Student: The target is a bacterial clan AA aspartic protease. Its site combines an exposed hydrophobic patch with a nearby acidic helix.

The target sequence is: MGLVNATIILRNPKEDEIKEMEVEALVDSGALHLCIPEKVAIQLNLKELCKRDVTTADGKEHLCSYVGPIEVKFENRGCFTGALILGDEILLGAVPMEDMDVLISPTQKKLIVNPKSPNIASSIAKGLKKLKTSNKSMKLTA

The starting design, a 93-residue minibinder, is: DFWERLQRLIKDGELEAFYAYEELKRIRREVEYGVSRENYPFPGDRNADNPEIKPRLARARAIALRLARGEIEDPAAALEELIELFKEVRRLQ

Here is the predicted structure of the unmutated complex.
């Protein structure tokens, strides 16, 4: 499967006066977090929440700023997340993808809303329903 | 409902509600997918061994785990305690 890009909307949920950004993101479920260039963080006036240790492609560990909150929207889905300030491209990682319940369609080769749950806006709400439904079969709590 | 309240608090600028949101996501990932090597996503991240901060983070995690499992009788009160714990952690830094 080749590279998959998606159009997403990024917004600072605390500052209504700052215009949202419509951006192209590389969809990369191998990455954990949303990653944004510093210029995007500046444009949205995002503040550092903490720093995280990140191993970059060169194998070196770096202490990267984790900024937010950020509201992310894709089609009818949305989430709140932070982002790592890292690199020159926007990467949509696994955490926001899971939160929005979106996935890469291998046949369409694009990011799509999970067809089994087209009307659920947030996977956190879906995830809690799932955990509650399957509590008696779960062995994850240890 | 609980999730609507949490999201509204984040939009209203309550930063510690966002920390609670992030912690619940981390726990869900840990429970669902078994991934747990992440640093904390909130204040105290680099100071987690501080003896004033450490017990508050531990209590916050315990509350979040019970919320995620549906084991809390009053989720609104638990959310408020979780938010207050994160406020205390931020001030202790």

Tutor: All the structures and outcomes here are computed, and no experiment backs them. The binder's first two helices cover the target's Phe80 and Ile124, the second runs past Glu98 and Asp99, and the following loop reaches Arg52.

Student: Does Arg29Asn, in the binder's second helix, weaken the interaction?

Tutor: Yes, it is predicted to weaken it. Arginine lies against the target's Glu98 and forms a salt bridge with it, whereas the short, neutral asparagine only grazes Val95. The binder shifts, its Arg28 gaining a salt bridge to the target's Asp99 while its Tyr21 loses a hydrogen bond there.

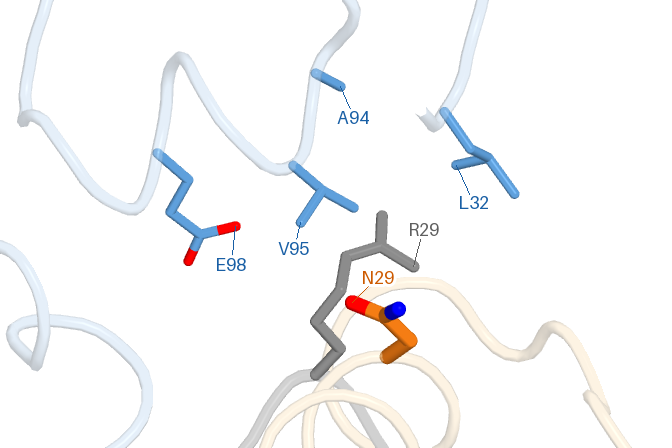
Arg29Asn is shown with the old side chain gray, the new one orange, and target residues Leu32, Ala94, Val95 and Glu98 blue. Dashes in these pictures mark polar contacts in a single prediction; the discussion ignores those that don't recur across predictions.

Student: What's the likely effect of Arg29Lys?

Tutor: Likely a large loss in predicted binding. Lysine keeps the salt bridge to the target's Glu98 but not the packing, which suggests that charge alone cannot replace arginine's broad, flat guanidinium group.

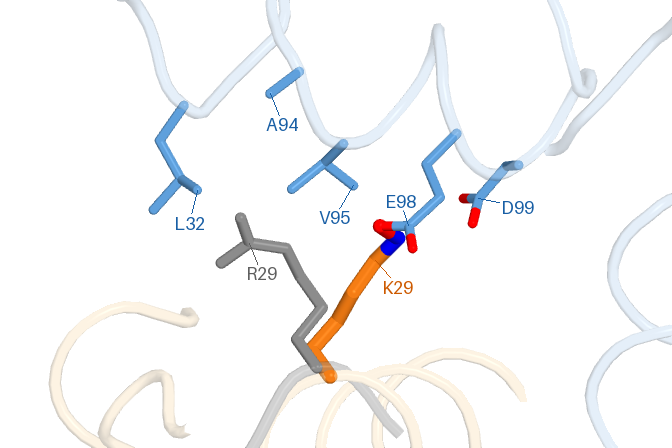
Arg29Lys is shown near target residues Val95, Glu98 and Asp99.

Student: How does Asn39Ala, in the binder's loop, affect recognition of the target?

Tutor: Predicted recognition looks essentially the same. Asparagine only brushes the target's Arg52, and alanine makes a backbone hydrogen bond to it without evident benefit. The starting design remains the running best.

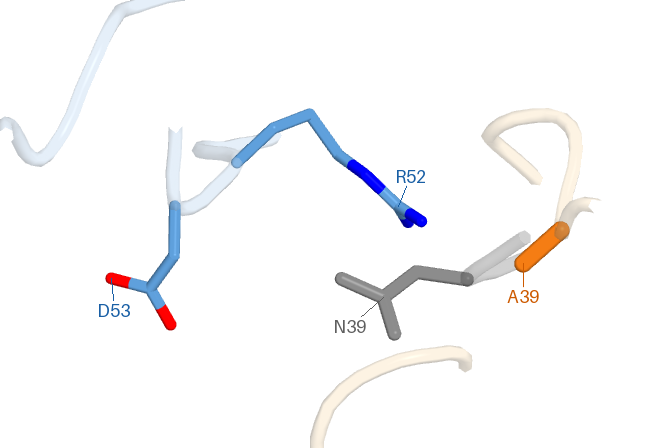
Asn39Ala is shown beside target residues Arg52 and Asp53.

Student: Is the Tyr21Phe design predicted to bind more strongly?

Tutor: No, it is predicted to bind far more weakly. This second-helix tyrosine touches the target's Phe80, Asp99 and Ile124 and hydrogen-bonds to Asp99. Phenylalanine retains only the Phe80 contact, so the hydroxyl probably holds the ring in place.

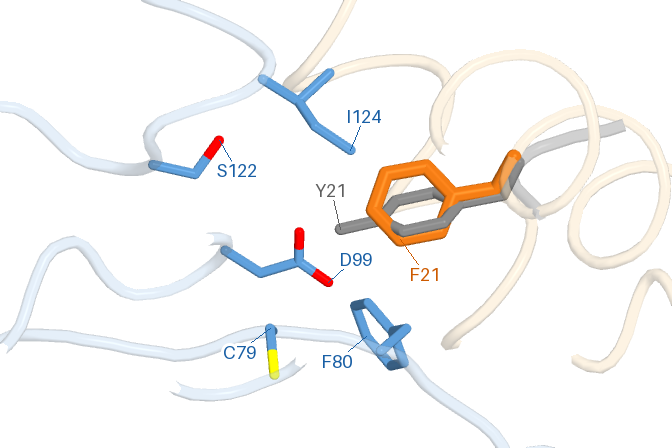
Tyr21Phe is shown with target residues Phe80, Asp99 and Ile124.

Student: What's the binding verdict on Lys25His, a turn further along?

Tutor: Favorable: stronger predicted binding, making this the running best. Lysine forms a salt bridge with the target's Asp99, touches Ile124 and hydrogen-bonds to the Phe80 backbone. Histidine simply rests against Asp99 and hydrogen-bonds to it.

The binder resettles: its Tyr21 loses the bond to Asp99, but its Arg29 pairs with that aspartate, its Tyr33 hydrogen-bonds to the target's Asp101, and its Arg37 meets the target's Leu32. The gain may come from this rearrangement.

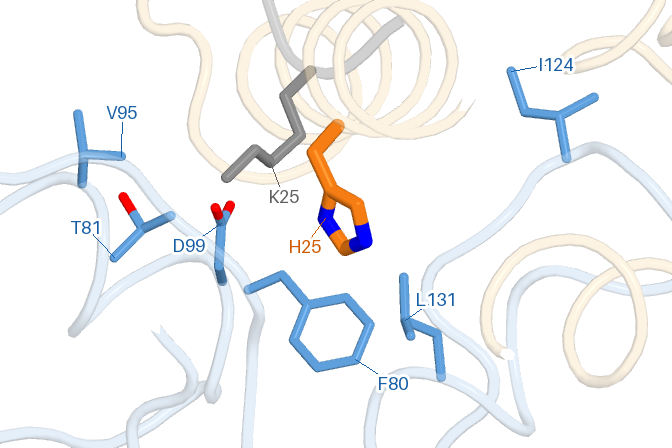
Lys25His is shown among target residues Phe80, Asp99 and Ile124.

Student: I'm deciding whether to order Phe18Gly. Does it bind better or worse than the running best?

Tutor: Far worse; predicted binding drops sharply. From the second helix, phenylalanine nestles among the target's Leu49, Pro69, Phe80 and Thr81. With glycine, the binder cannot be placed reliably, plausibly because it loses a hydrophobic anchor and its helix becomes more flexible.

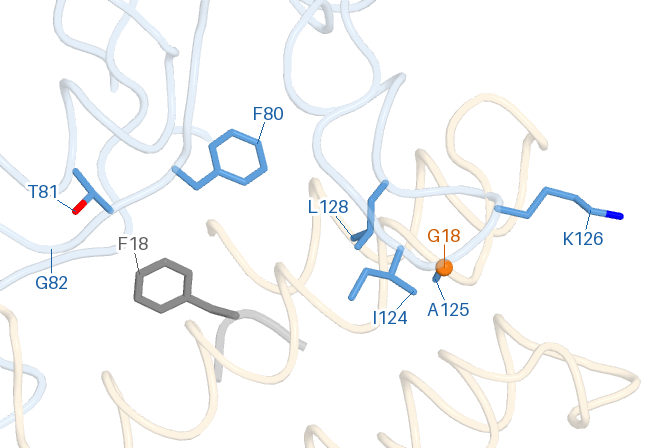
Phe18Gly is laid onto the earlier design's pose, with target residues including Phe80, Thr81 and Ile124.

Student: With His25 in the binder, does Tyr21Phe weaken the interaction?

Tutor: Yes, the modelled interaction is much weaker. The binder's Tyr21 now hydrogen-bonds to the backbone of the target's Phe80. Phenylalanine still touches that residue but cannot make the bond, again pointing to the hydroxyl. The binder moves, bringing its Tyr40 against the target's Arg52.

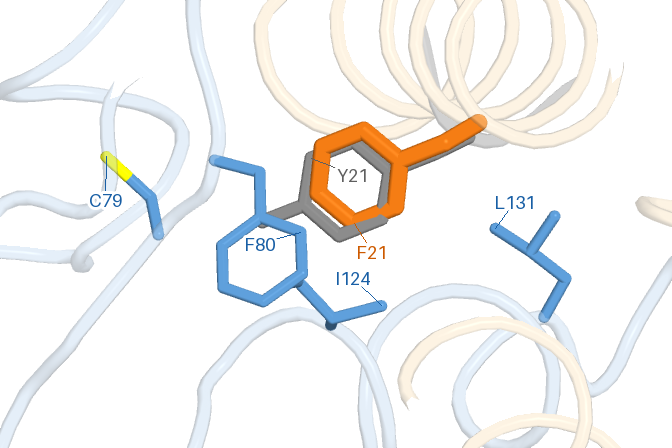
Tyr21Phe is shown with target residues Cys79, Phe80, Ile124 and Leu131.

Student: What's the likely effect of Ile10Tyr, in the first helix?

Tutor: A large loss in binding is expected. Isoleucine fits against the target's Pro69 and Phe80, while the tyrosine design has no dependable placement. The larger ring may not fit there.

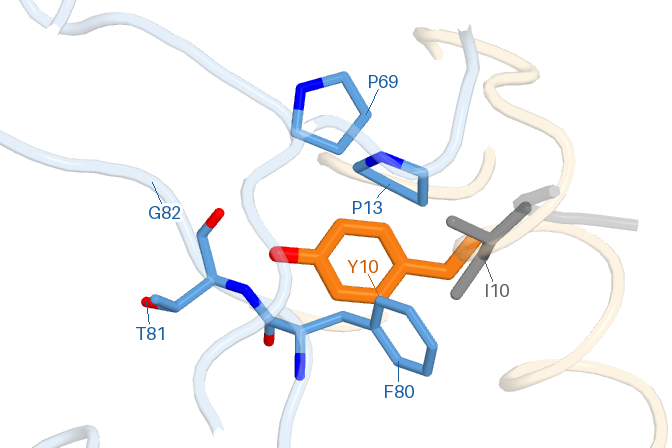
Ile10Tyr is shown near target residues Pro13, Pro69 and Phe80.

Student: Could you help me understand how Tyr21Met affects recognition?

Tutor: Predicted recognition suffers, though less than with phenylalanine. Methionine also keeps contact with the target's Phe80 and loses the hydrogen bond to its backbone, and the binder's Tyr40 again shifts onto the target's Arg52. A flexible chain may adapt better than a rigid ring, but neither replaces the hydroxyl.

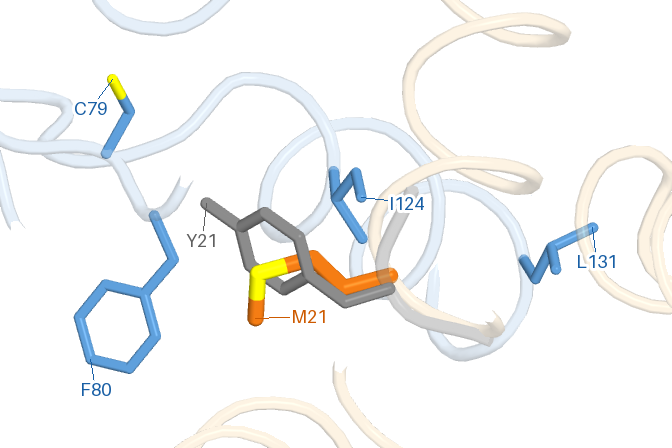
Tyr21Met is shown with target residues Cys79, Phe80, Ile124 and Leu131.

Student: Is the design with Tyr33Ile, late in the second helix, predicted to bind more strongly?

Tutor: No, the prediction is comparable, so the running best stays. Isoleucine preserves the packing against the target's Glu98 but gives up the hydrogen bond to Asp101. A shift may compensate, as the binder's Arg28 and Arg46 gain, respectively, contact with the target's Ser123 and a salt bridge to its Asp53.

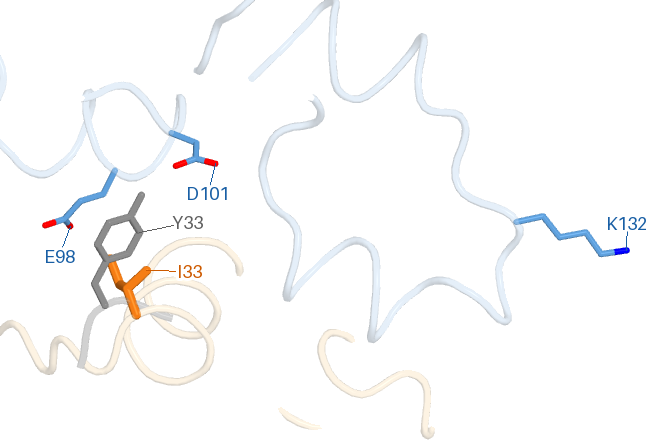
Tyr33Ile is shown near target residues Glu98, Asp101 and Lys132.

Student: What's the binding verdict on His25Ala?

Tutor: Favorable: computed binding strengthens, and this becomes the running best. Alanine gives up histidine's hydrogen bond to the target's Asp99 and hardly reaches that residue. Yet the binder moves so that its Arg29 lies against Asp99 and its Arg28 against the target's Ser123. From lysine to histidine to alanine, a shorter side chain seems to leave more room for neighbours to engage.

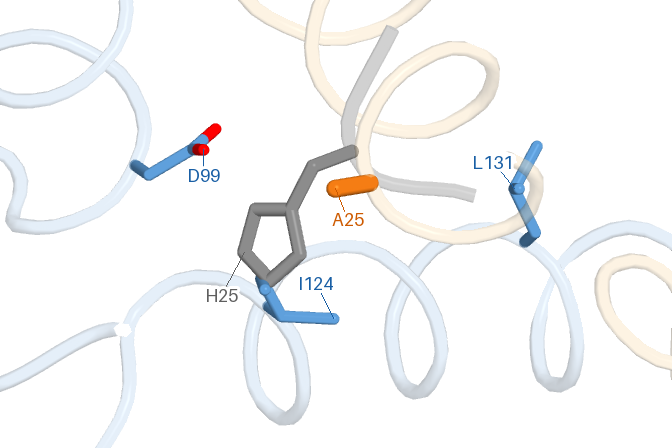
His25Ala is shown with target residues Asp99, Ile124 and Leu131.

Student: Suppose I order Pro41Asp, a loop substitution. Does it bind better or worse than the running best?

Tutor: Worse; predicted binding drops. Proline rests on the target's Leu49 and Cys50, whereas aspartate finds no lasting contact and the binder shifts. A charged side chain probably suits this nonpolar spot poorly, and the loop may miss proline's rigidity.

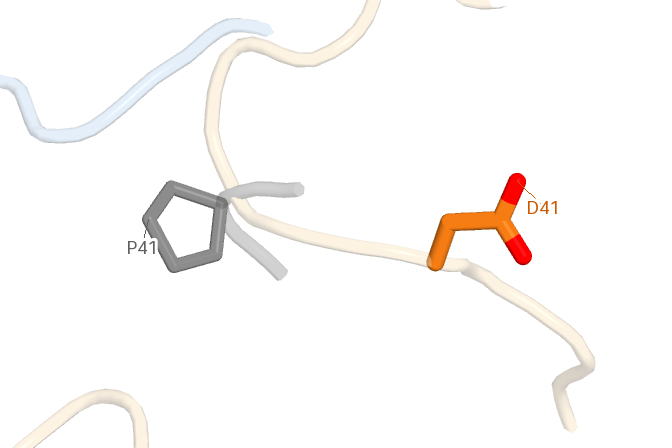
Pro41Asp is shown with the old binder laid onto the new pose and no target residue close enough to draw.

Student: Does Tyr40His, next door, weaken the interaction?

Tutor: No, the modelled interaction is essentially unaffected, and tyrosine stays. It touches the target's His33, Arg52 and Tyr66, while histidine reaches only Tyr66. In the adjusted pose, the binder's Lys11 and Asn39 meet the target's Phe80 and Val95 respectively, perhaps offsetting the loss.

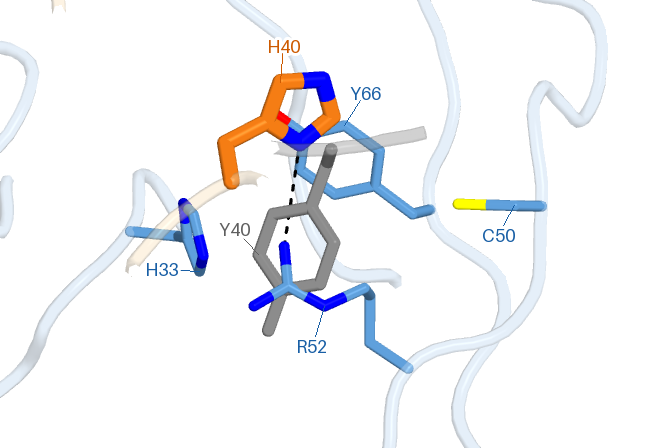
Tyr40His is shown among target residues His33, Cys50, Arg52 and Tyr66.

Student: What's the likely effect of Arg29Lys now that the binder carries Ala25?

Tutor: Again a large predicted loss. Arginine spans the target's Val95, Glu98 and Asp99, with a salt bridge to Asp99. Lysine forms salt bridges with both acids but lies against Glu98 alone, and the binder's Tyr33 loses its contacts with the target's Glu98 and Asp101 as the pose changes. Arginine's shape apparently matters more than an extra charge pair.

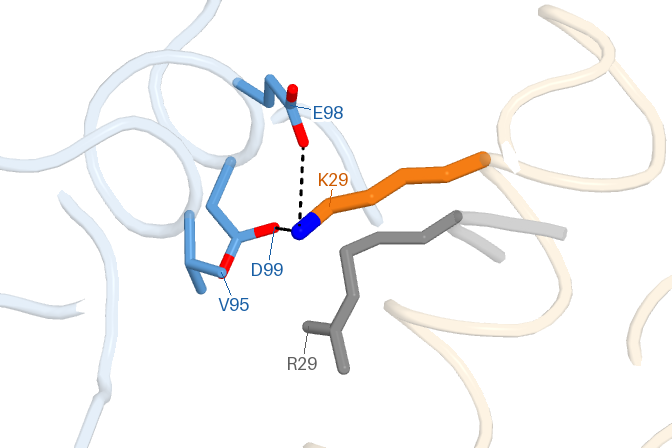
Arg29Lys is shown beside target residues Val95, Glu98 and Asp99.

Student: What does Tyr33Lys do to recognition?

Tutor: Recognition is predicted to suffer. Lysine stays against the target's Glu98 and replaces the hydrogen bond to Asp101 with a salt bridge. The binder shifts, its Arg29 also pairing with Glu98 and its Pro41 meeting the target's Arg52. These contacts don't explain the loss.

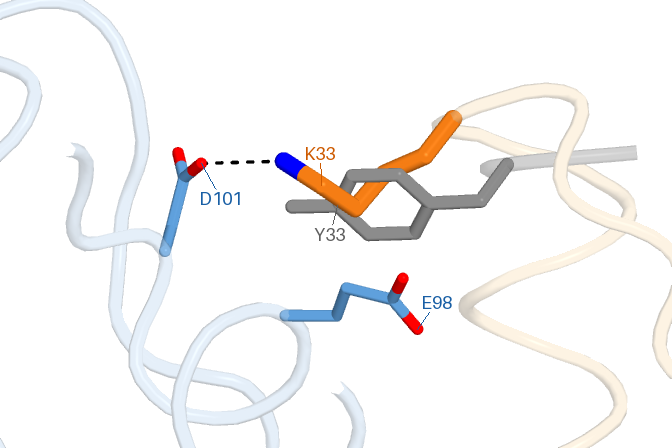
Tyr33Lys is shown with target residues Glu98 and Asp101.

Student: Is the Ile27His design predicted to bind more strongly?

Tutor: No, it is predicted to bind more weakly. Neither side chain at this second-helix position consistently touches the target, although the binder moves and its Arg29 gains a salt bridge to the target's Glu98. The cause may be indirect, such as histidine disturbing the binder's own packing.

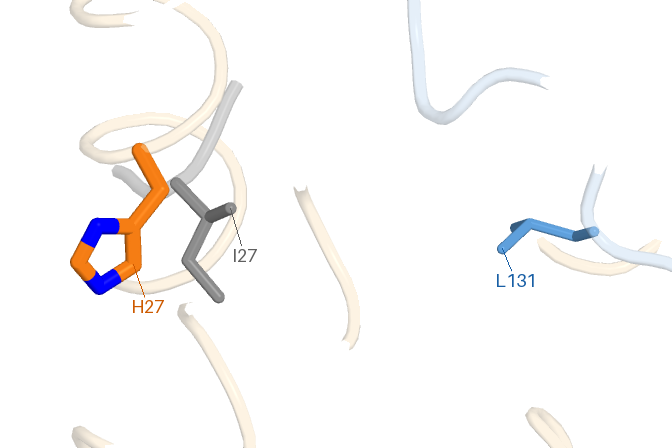
Ile27His is shown with target residue Leu131.

Student: I'm considering ordering Tyr33Arg. Is it better or worse than the running best?

Tutor: Worse; expected binding drops. Arginine trades tyrosine's packing against the target's Glu98 and hydrogen bond to Asp101 for a salt bridge with Glu98. The binder shifts, its Arg28 and Arg37 losing their packing against the target's Ser123 and Leu32. As with lysine, a long, positive side chain seems unsuitable here despite the nearby acids.

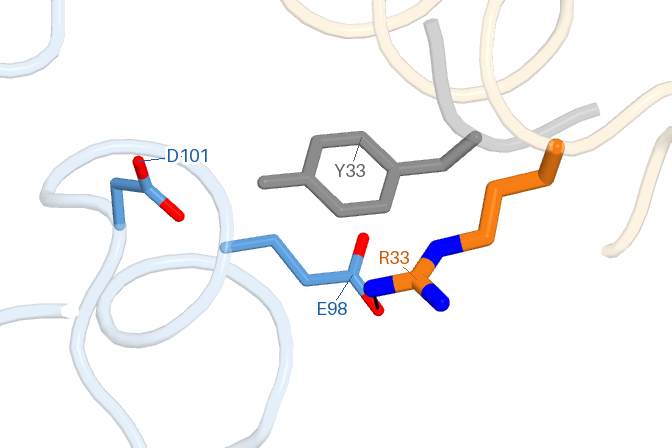
Tyr33Arg is shown beside target residues Glu98 and Asp101.

Student: Which design is best overall?

Tutor: The one whose only net substitution is Lys25Ala, reached by way of histidine. It is predicted to bind far better than the start, with a confidently modelled interface.

Its sequence is: DFWERLQRLIKDGELEAFYAYEELARIRREVEYGVSRENYPFPGDRNADNPEIKPRLARARAIALRLARGEIEDPAAALEELIELFKEVRRLQ

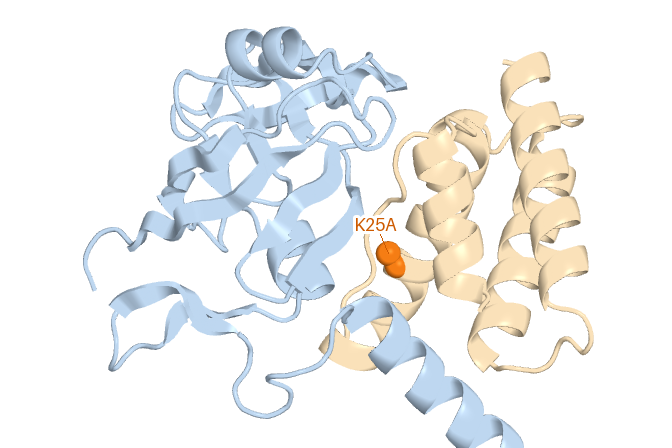
The final complex is shown with the target pale blue, the binder pale orange and the Lys25Ala side chain as orange spheres.

Student: So what does this target want from a binder?

Tutor: The predictions favor hydrophobic cover for the target's Pro69 and Phe80, supplied by the binder's Ile10 and Phe18, with its Tyr21 adding a hydrogen bond to the Phe80 backbone. Facing the acidic helix, they favor a small residue at binder position 25, arginine at 29 for packing as well as charge, and an uncharged, bulky residue such as tyrosine or isoleucine at 33. In the binder's loop, proline is preferred to aspartate at 41, while 39 tolerates alanine and 40 histidine.

They argue against stripping the side chain at 18, putting a large ring at 10, removing the hydroxyl at 21, introducing histidine at 27, shortening the arginine at 29 or adding positive charge at 33. Even beside this target's acids, the predictions favor a good fit over additional salt bridges.